The binder, a nanobody, covers a patch on the bulb-type lectin domain of Dictyostelium discoideum comitin where a short, acidic helical turn sits beside strands bearing aromatic and aliphatic side chains.

Target sequence: MELLRQGEHLHSTSRSTLESKCRKYKLIMQNDGNLVLYIGSLKSQSDEYCLWSSASCGKGHGPYRLSMQEDGNLVIYDSRNSAIWASGTMGHGVRGHYSMKLRSSGQIVVYDKYKQILYSSKP

Starting nanobody: QVQLVESGGGLVQAGGSLRLSCAASGRTSNINVMAWFRRAPGKEREFVAAIIRSGRDTYYTDSVKGRFTISRDHAKNTVSLQMNSLRPEDTAVYYCAAYNLDRRTGAVTDSWGQGTRVTVSA

In silico complex, binder last:
């Protein structure tokens, strides 16, 4: 729903979407390699609804997956397992239960075991 | 770059109205979404309302739906928030935001105003 737990994935070709608890925000792992936050319905191809992205459109070769890793890094991999984007949080915080959450504030956040914020899509 | 300036905040009694304005200047032609957020004392910044470039679609957080109206004046590069039936829980600093997408890279650039304070007394 709004959470990607440690060891879980979004795939550009299937379960590709998280939705905020307030249901106003959708995060989509797209077939073009971009991870994009939209407001409103699932209109993944319209600029008019984009609020944030990983800025990875066209990198690597599809299909893509977003992985919440056991090392604390949130990473987009292409079909050749090449990393095309990362949160840069490998080894940060306290290990055990990393997660990524799409908050109702419109932020993408990576948490450690104790909910310490390791990454936020907005400064 | 885009600069945003909010105005229209102030002190108002519960049940009253205020109209906030946000004037955009600079490189405004690529702004795709404009929005209002608010931050109440001791709370996280929360989404209030958004309007897309065309004006076709608007979005509201549930607690303001039916009371607040977002509108956009393309000619003046201004977005407004009409706030009716104000309640003490609407007390916050209100921030204007603008977003655009670089289609080449997929990057989104956001710009924020300094905020305007709204206080609703009981």
């Amino acid at each position: 729903m709004e959470l990607l737990r440690q060891g879980e994935h979004l795939h550009s070709t299937s379960r590709s979407t998280l939705e905020s608890k307030c249901r106003k925000y959708k995060l989509i792992m797209q077939n073009d390699g971009n991870l994009v936050l939209y407001i409103g319905s699932l209109k993944s191809q319209s600029d008019e609804y984009c609020l944030w992205s990983s800025a990875s459109c066209g990198k690597g070769h599809g299909p893509y997956r977003l992985s919440m890793q056991e090392d604390g890094n949130l990473v987009i991999y292409d079909s050749r397992n090449s990393a095309i984007w990362a949160s840069g949080t490998m080894g940060h915080g306290v290990r055990g239960h990393y997660s990524m959450k799409l908050r109702s504030s419109g932020q993408i956040v990576v948490y450690d075991k104790y909910k310490q914020i390791l990454y936020s899509s907005k400064p | 770059q885009v600069q945003l300036v909010e105005s229209g905040g102030g002190l108002v009694q519960a049940g009253g109205s205020l109209r906030l304005s946000c004037a955009a200047s600079g490189r405004t032609s690529n702004i795709n979404v404009m929005a209002w957020f608010r931050r109440a004392p001791g709370k996280e910044r929360e989404f209030v309302a958004a309007i897309i470039r065309s004006g076709r679609d608007t979005y509201y957080t549930d607690s303001v739906k039916g009371r607040f109206t977002i509108s956009r004046d393309h000619a003046k590069n201004t977005v407004s928030l009409q706030m009716n039936s104000l309640r003490p829980e609407d007390t916050a600093v209100y921030y204007c935001a603008a977003y655009n997408l670089d289609r080449r890279t997929g990057a989104v650039t956001d710009s924020w105003g300094q905020g305007t304070r709204v206080t609703v007394s009981a």

Numbering is sequential along each chain rather than by an antibody scheme. At the start, CDR1 and CDR2 meet the target's helical D47, E48 and Y49. CDR3 reaches from target D47 to the strand carrying L51, W52 and S53, and the framework touches target K24, Y25, I39 and R103. All structures and all gains or losses in binding are computed, and none has been checked by experiment.

## Step 1: Position 54

S54Q leaves predicted binding about the same. In CDR2, serine only grazes target E48, whereas the longer glutamine hydrogen-bonds to it. Binder N32 loses its contacts with target D47, however, which may cancel the benefit. The starting design remains the running best.

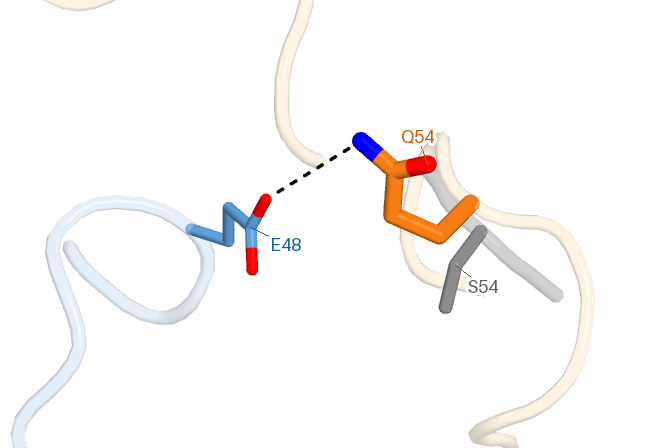
S54Q beside target E48, with the old side chain in gray, the new one in orange and the target in blue. Each close-up shows one of several predicted models, with close polar atoms joined by dashes; the description keeps to bonds found in a majority of the models.

## Step 2: Swaps in all three CDRs

V33I+I52N+G106Y gives a predicted loss. Before the swaps, binder V33 rests on target Y49 and L51, binder I52 on target E48 and Y49, and the backbone of binder G106 bonds to target N34 and S53. The variant cannot be placed reliably on the target, so no single swap can be blamed, and all are dropped.

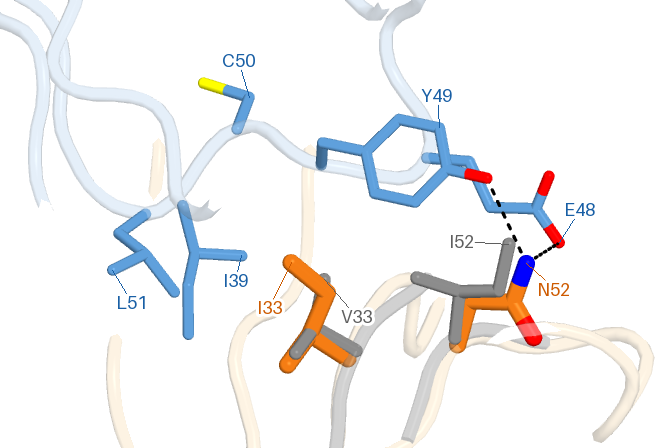
V33I and I52N with target I39, E48, Y49, C50 and L51.

## Step 3: Position 52

With I52T, the prediction holds level. Threonine, branched like isoleucine, still lies against target E48 and Y49 and adds a hydrogen bond to E48. Elsewhere, the salt bridge from binder D62 to target K24 disappears. This CDR2 site appears to tolerate a smaller polar residue, but the running best keeps isoleucine.

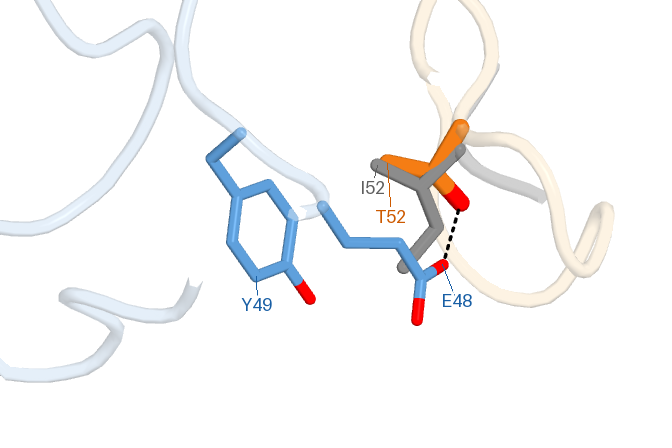
I52T next to target E48 and Y49.

## Step 4: Position 107

A107V brings neither a predicted gain nor a loss. Alanine in CDR3 just brushes target S53 and A55, and valine brushes only A55. The added hydrophobic bulk seems to find little surface to bury, and the swap is not kept.

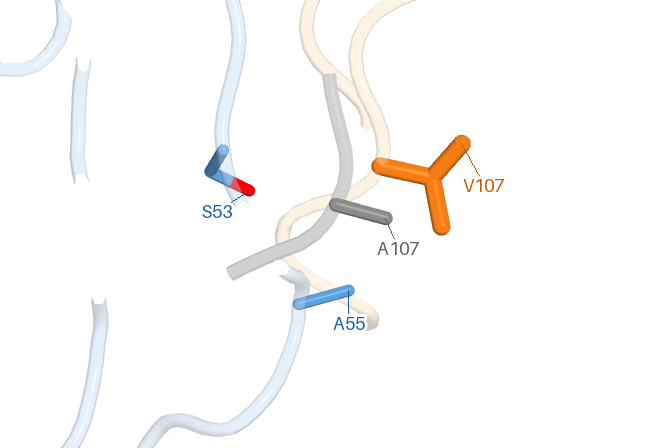
A107V with target S53 and A55.

## Step 5: Position 103

R103H in the binder's CDR3 makes no appreciable difference to predicted binding. Arginine's salt bridge with target D47 becomes a hydrogen bond from histidine, and both side chains lie against the aspartate. A polar partner may be enough here. Arginine stays.

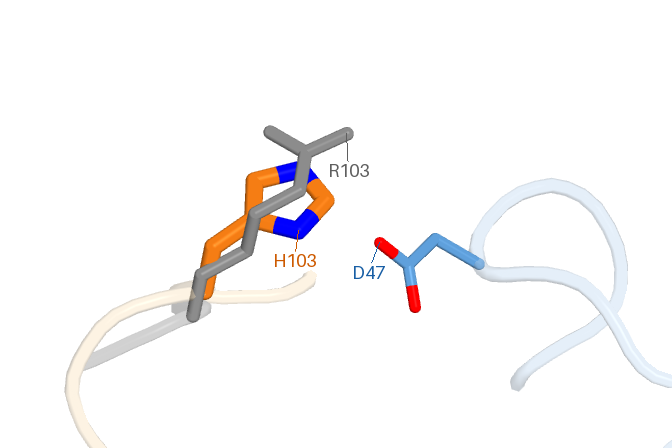
Binder R103H beside target D47.

## Step 6: Positions 57, 108 and 110

A large predicted loss follows D57I+V108H+D110Y. In the running best, binder D57 hydrogen-bonds to target Y49, binder V108 sits on target L51 and W52, and binder D110 pairs with target K122. Each swap changes the chemistry behind one of these contacts, but the variant has no dependable bound structure and the effects cannot be separated. The set is discarded.

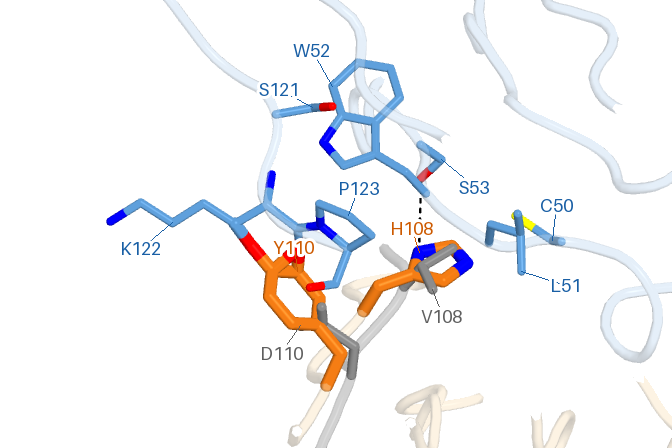
V108H and D110Y with target C50, L51, W52, S53, S121, K122 and P123.

## Step 7: Position 105

T105N yields a predicted gain and becomes the running best. Threonine and asparagine alike only skim target A55, S56 and C57 from CDR3, and nothing shifts elsewhere. The contacts do not explain the improvement.

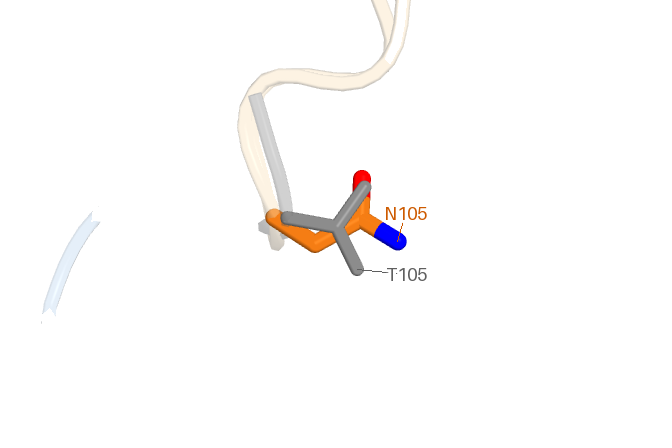
T105N, with no target residue near enough to draw.

## Step 8: Positions 105 to 107

N105T+G106R+A107K, which restores threonine at 105, produces a further predicted gain. Binder G106 bonds through its backbone to target N34 and S53. Arginine keeps the S53 bond, leans on target A55 and forms a salt bridge with target D47. Binder K107 finds no lasting partner, and T105 only grazes target A55.

A positive charge reaching the acidic turn is a plausible cause, although the arginine is not tested alone. The running best is now the start plus G106R+A107K.

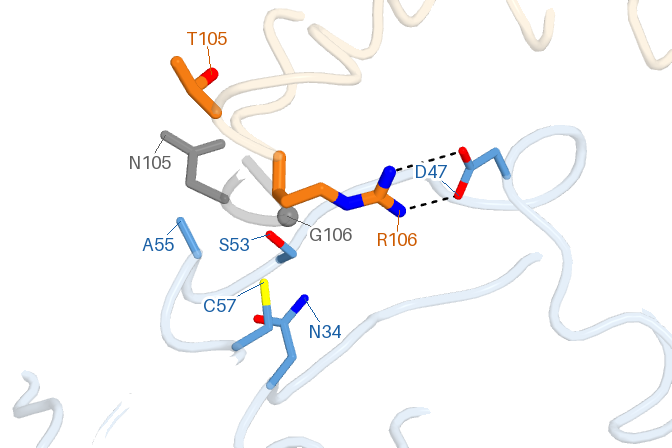
G106R and N105T with target N34, D47, S53, A55 and C57.

## Step 9: Position 109

T109Y comes out as a predicted loss and is dropped. Neither side chain holds a stable contact with the target, yet binder D110 comes away from target K122, and binder F37 from target S105. The bulky ring may act indirectly, by changing how CDR3 sits.

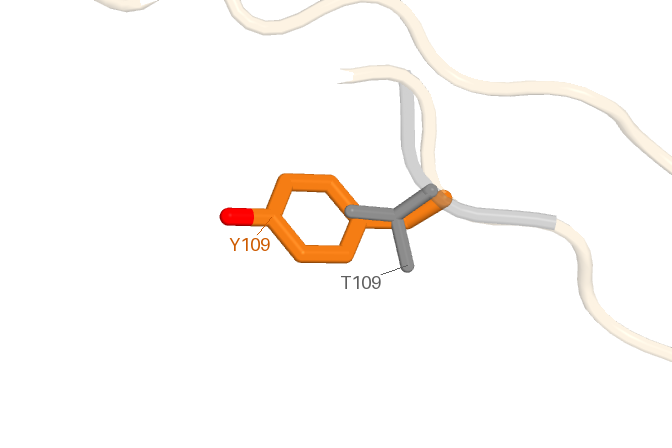
T109Y, with no target residue within drawing distance.

## Step 10: Position 57

For D57N, the result is a predicted loss. The amide still hydrogen-bonds to target Y49 but no longer rests against it as aspartate does. Framework F47 also leaves target K24 and I39 and meets target S105. Since the side chains are nearly the same size, the carboxylate may help seat this side of the binder. D57 is retained.

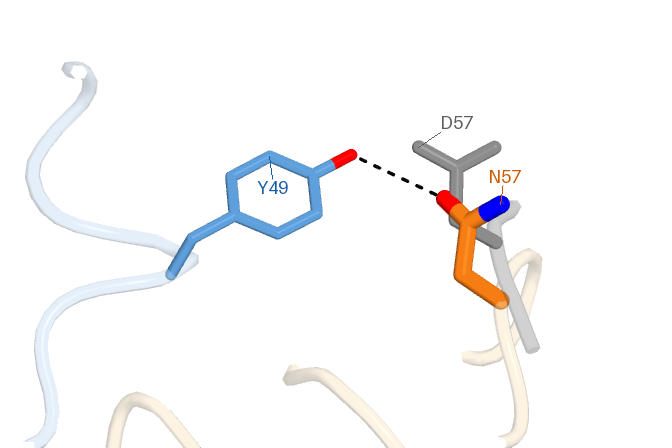
D57N beside target Y49.

## Step 11: Positions 101, 106 and 107

L101F+R106G+K107A shows a slight predicted loss. Binder F101 covers target C50 as well as the D47 that leucine touches. Glycine at 106 recovers its backbone bond to target N34 but gives up the salt bridge to D47, while binder A107 makes only faint contact. This fits a useful role for R106, though the swaps are not separated. The running best stands.

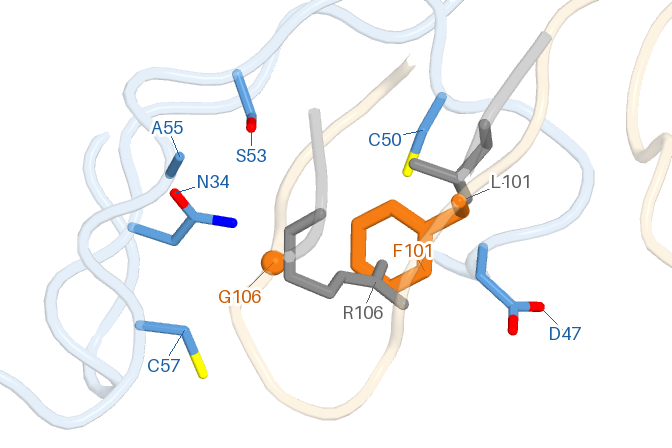
R106G and L101F with target N34, D47, C50, S53, A55 and C57.

## Step 12: Position 33

V33L leads to a predicted loss. Leucine touches target L51 just as valine does, but the neighboring binder N32 slips off target E48, and new framework contacts do not make up the difference. Moving the side-chain branch farther from the backbone may disturb the fit of CDR1. Valine stays.

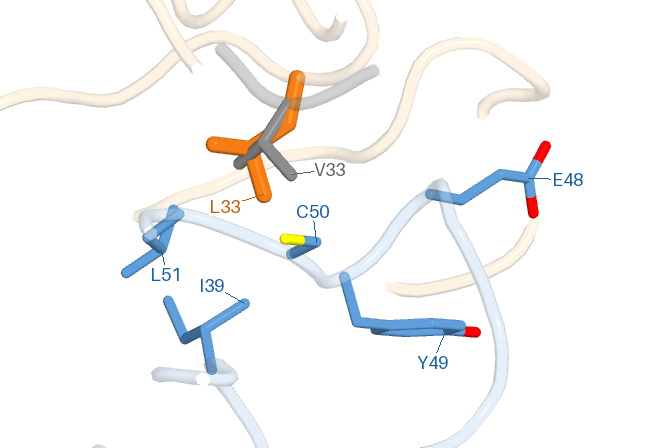
V33L with target I39, E48, Y49, C50 and L51.

## Step 13: Position 32

N32I causes a large predicted loss and is rejected. In the running best, this CDR1 asparagine hydrogen-bonds to the backbone of target D47 and C50 and lies against E48. No trustworthy placement emerges for the variant. Isoleucine's side chain cannot make those bonds, so the likely cost is a polar anchor on the target's main chain.

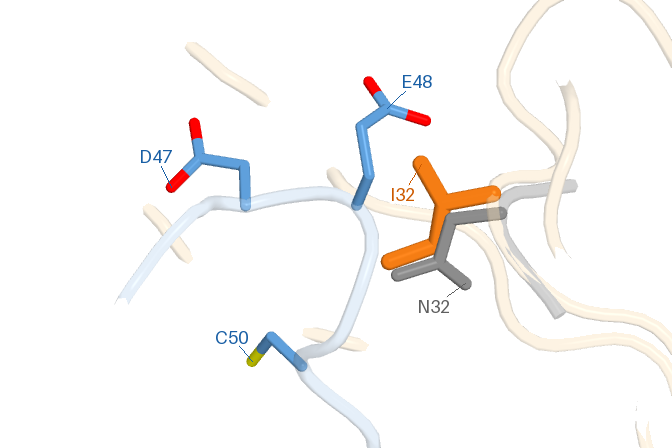
N32I with target D47, E48 and C50.

## Step 14: Position 100

N100A registers a predicted gain and joins the running best. Neither asparagine nor alanine engages the target steadily, and the visible change is that binder V33 regains contact with target Y49. A smaller residue in CDR3 may let the adjacent CDR1 settle, but direct contacts offer no explanation.

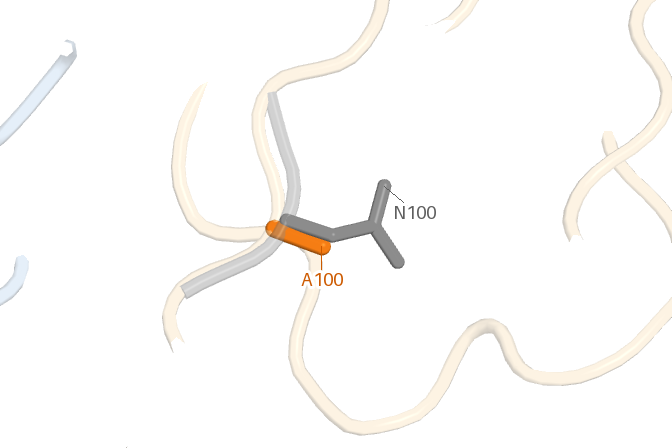
N100A, with no target residue close enough to show.

## Step 15: Positions 33, 56 and 99

Together, V33L+R56K+Y99F amount to a predicted loss. Leucine at 33 keeps target L51 but loses Y49. Binder K56 just reaches target Y49, where arginine has no stable contact, and binder F99 rests on target L51 as tyrosine does. CDR3 also loses contact with target C50 and C57. V33L is a reasonable suspect given step 12, though the others may contribute. None is kept.

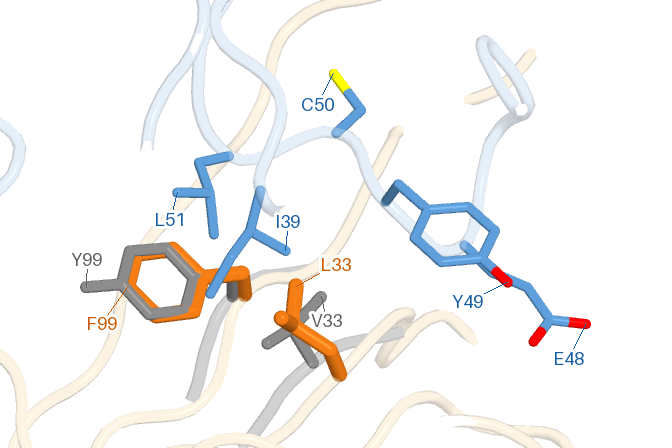
V33L and Y99F with target I39, E48, Y49, C50 and L51.

## Step 16: Position 33 again

V33I leaves the prediction essentially unchanged, so the running best keeps valine. Isoleucine preserves the contacts with target Y49 and L51, although binder Y59 comes off Y49. Isoleucine matches leucine in size but branches at the beta carbon like valine, which suggests that shape matters more than volume here.

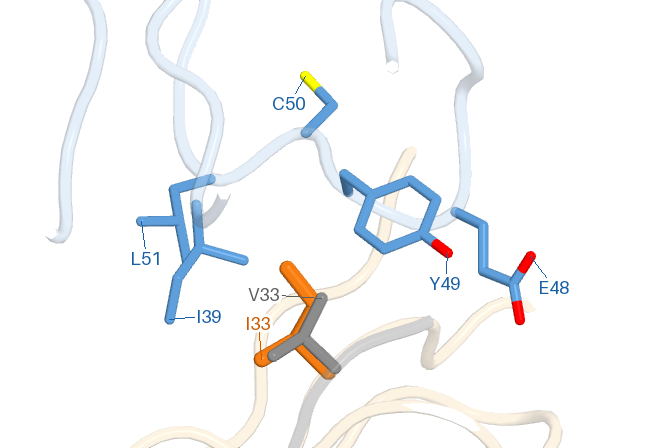
V33I with target I39, E48, Y49, C50 and L51.

## The resulting design

The overall best carries N100A+G106R+A107K, all in CDR3. It shows a large predicted gain over the start, with moderate confidence in the modelled interface.

Final sequence: QVQLVESGGGLVQAGGSLRLSCAASGRTSNINVMAWFRRAPGKEREFVAAIIRSGRDTYYTDSVKGRFTISRDHAKNTVSLQMNSLRPEDTAVYYCAAYALDRRTRKVTDSWGQGTRVTVSA

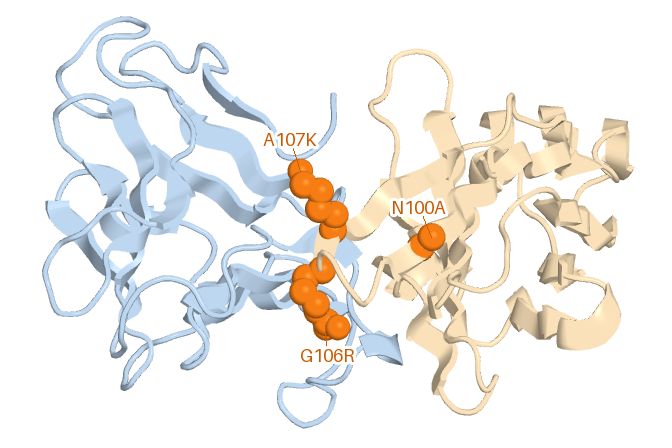
The whole final complex, with the target in pale blue, the binder in pale orange and side chains that differ from the start as orange spheres.

## What this target wants

At the target's acidic turn, the predictions favor hydrogen-bond donors and positive charge. Binder N32 bonds to the backbone of target D47, while binder R103 and R106 pair with its carboxylate. Histidine serves about as well at 103. The evidence for R106 comes jointly with K107, which rests on target A55 in the final model.

Around target Y49 and L51, the predictions favor valine or isoleucine at binder position 33, isoleucine or threonine at 52, and aspartate at 57. Binder F47, Y59, Y99 and V108 supply aromatic and aliphatic cover for the target's hydrophobic surface, though none is tested alone. Away from direct contact, alanine is preferred to asparagine at binder position 100.

The single swaps to avoid, by these predictions, are N32I above all, then V33L, D57N and T109Y. The combinations V33I+I52N+G106Y and especially D57I+V108H+D110Y, which alter several contacting residues at once, are also disfavored.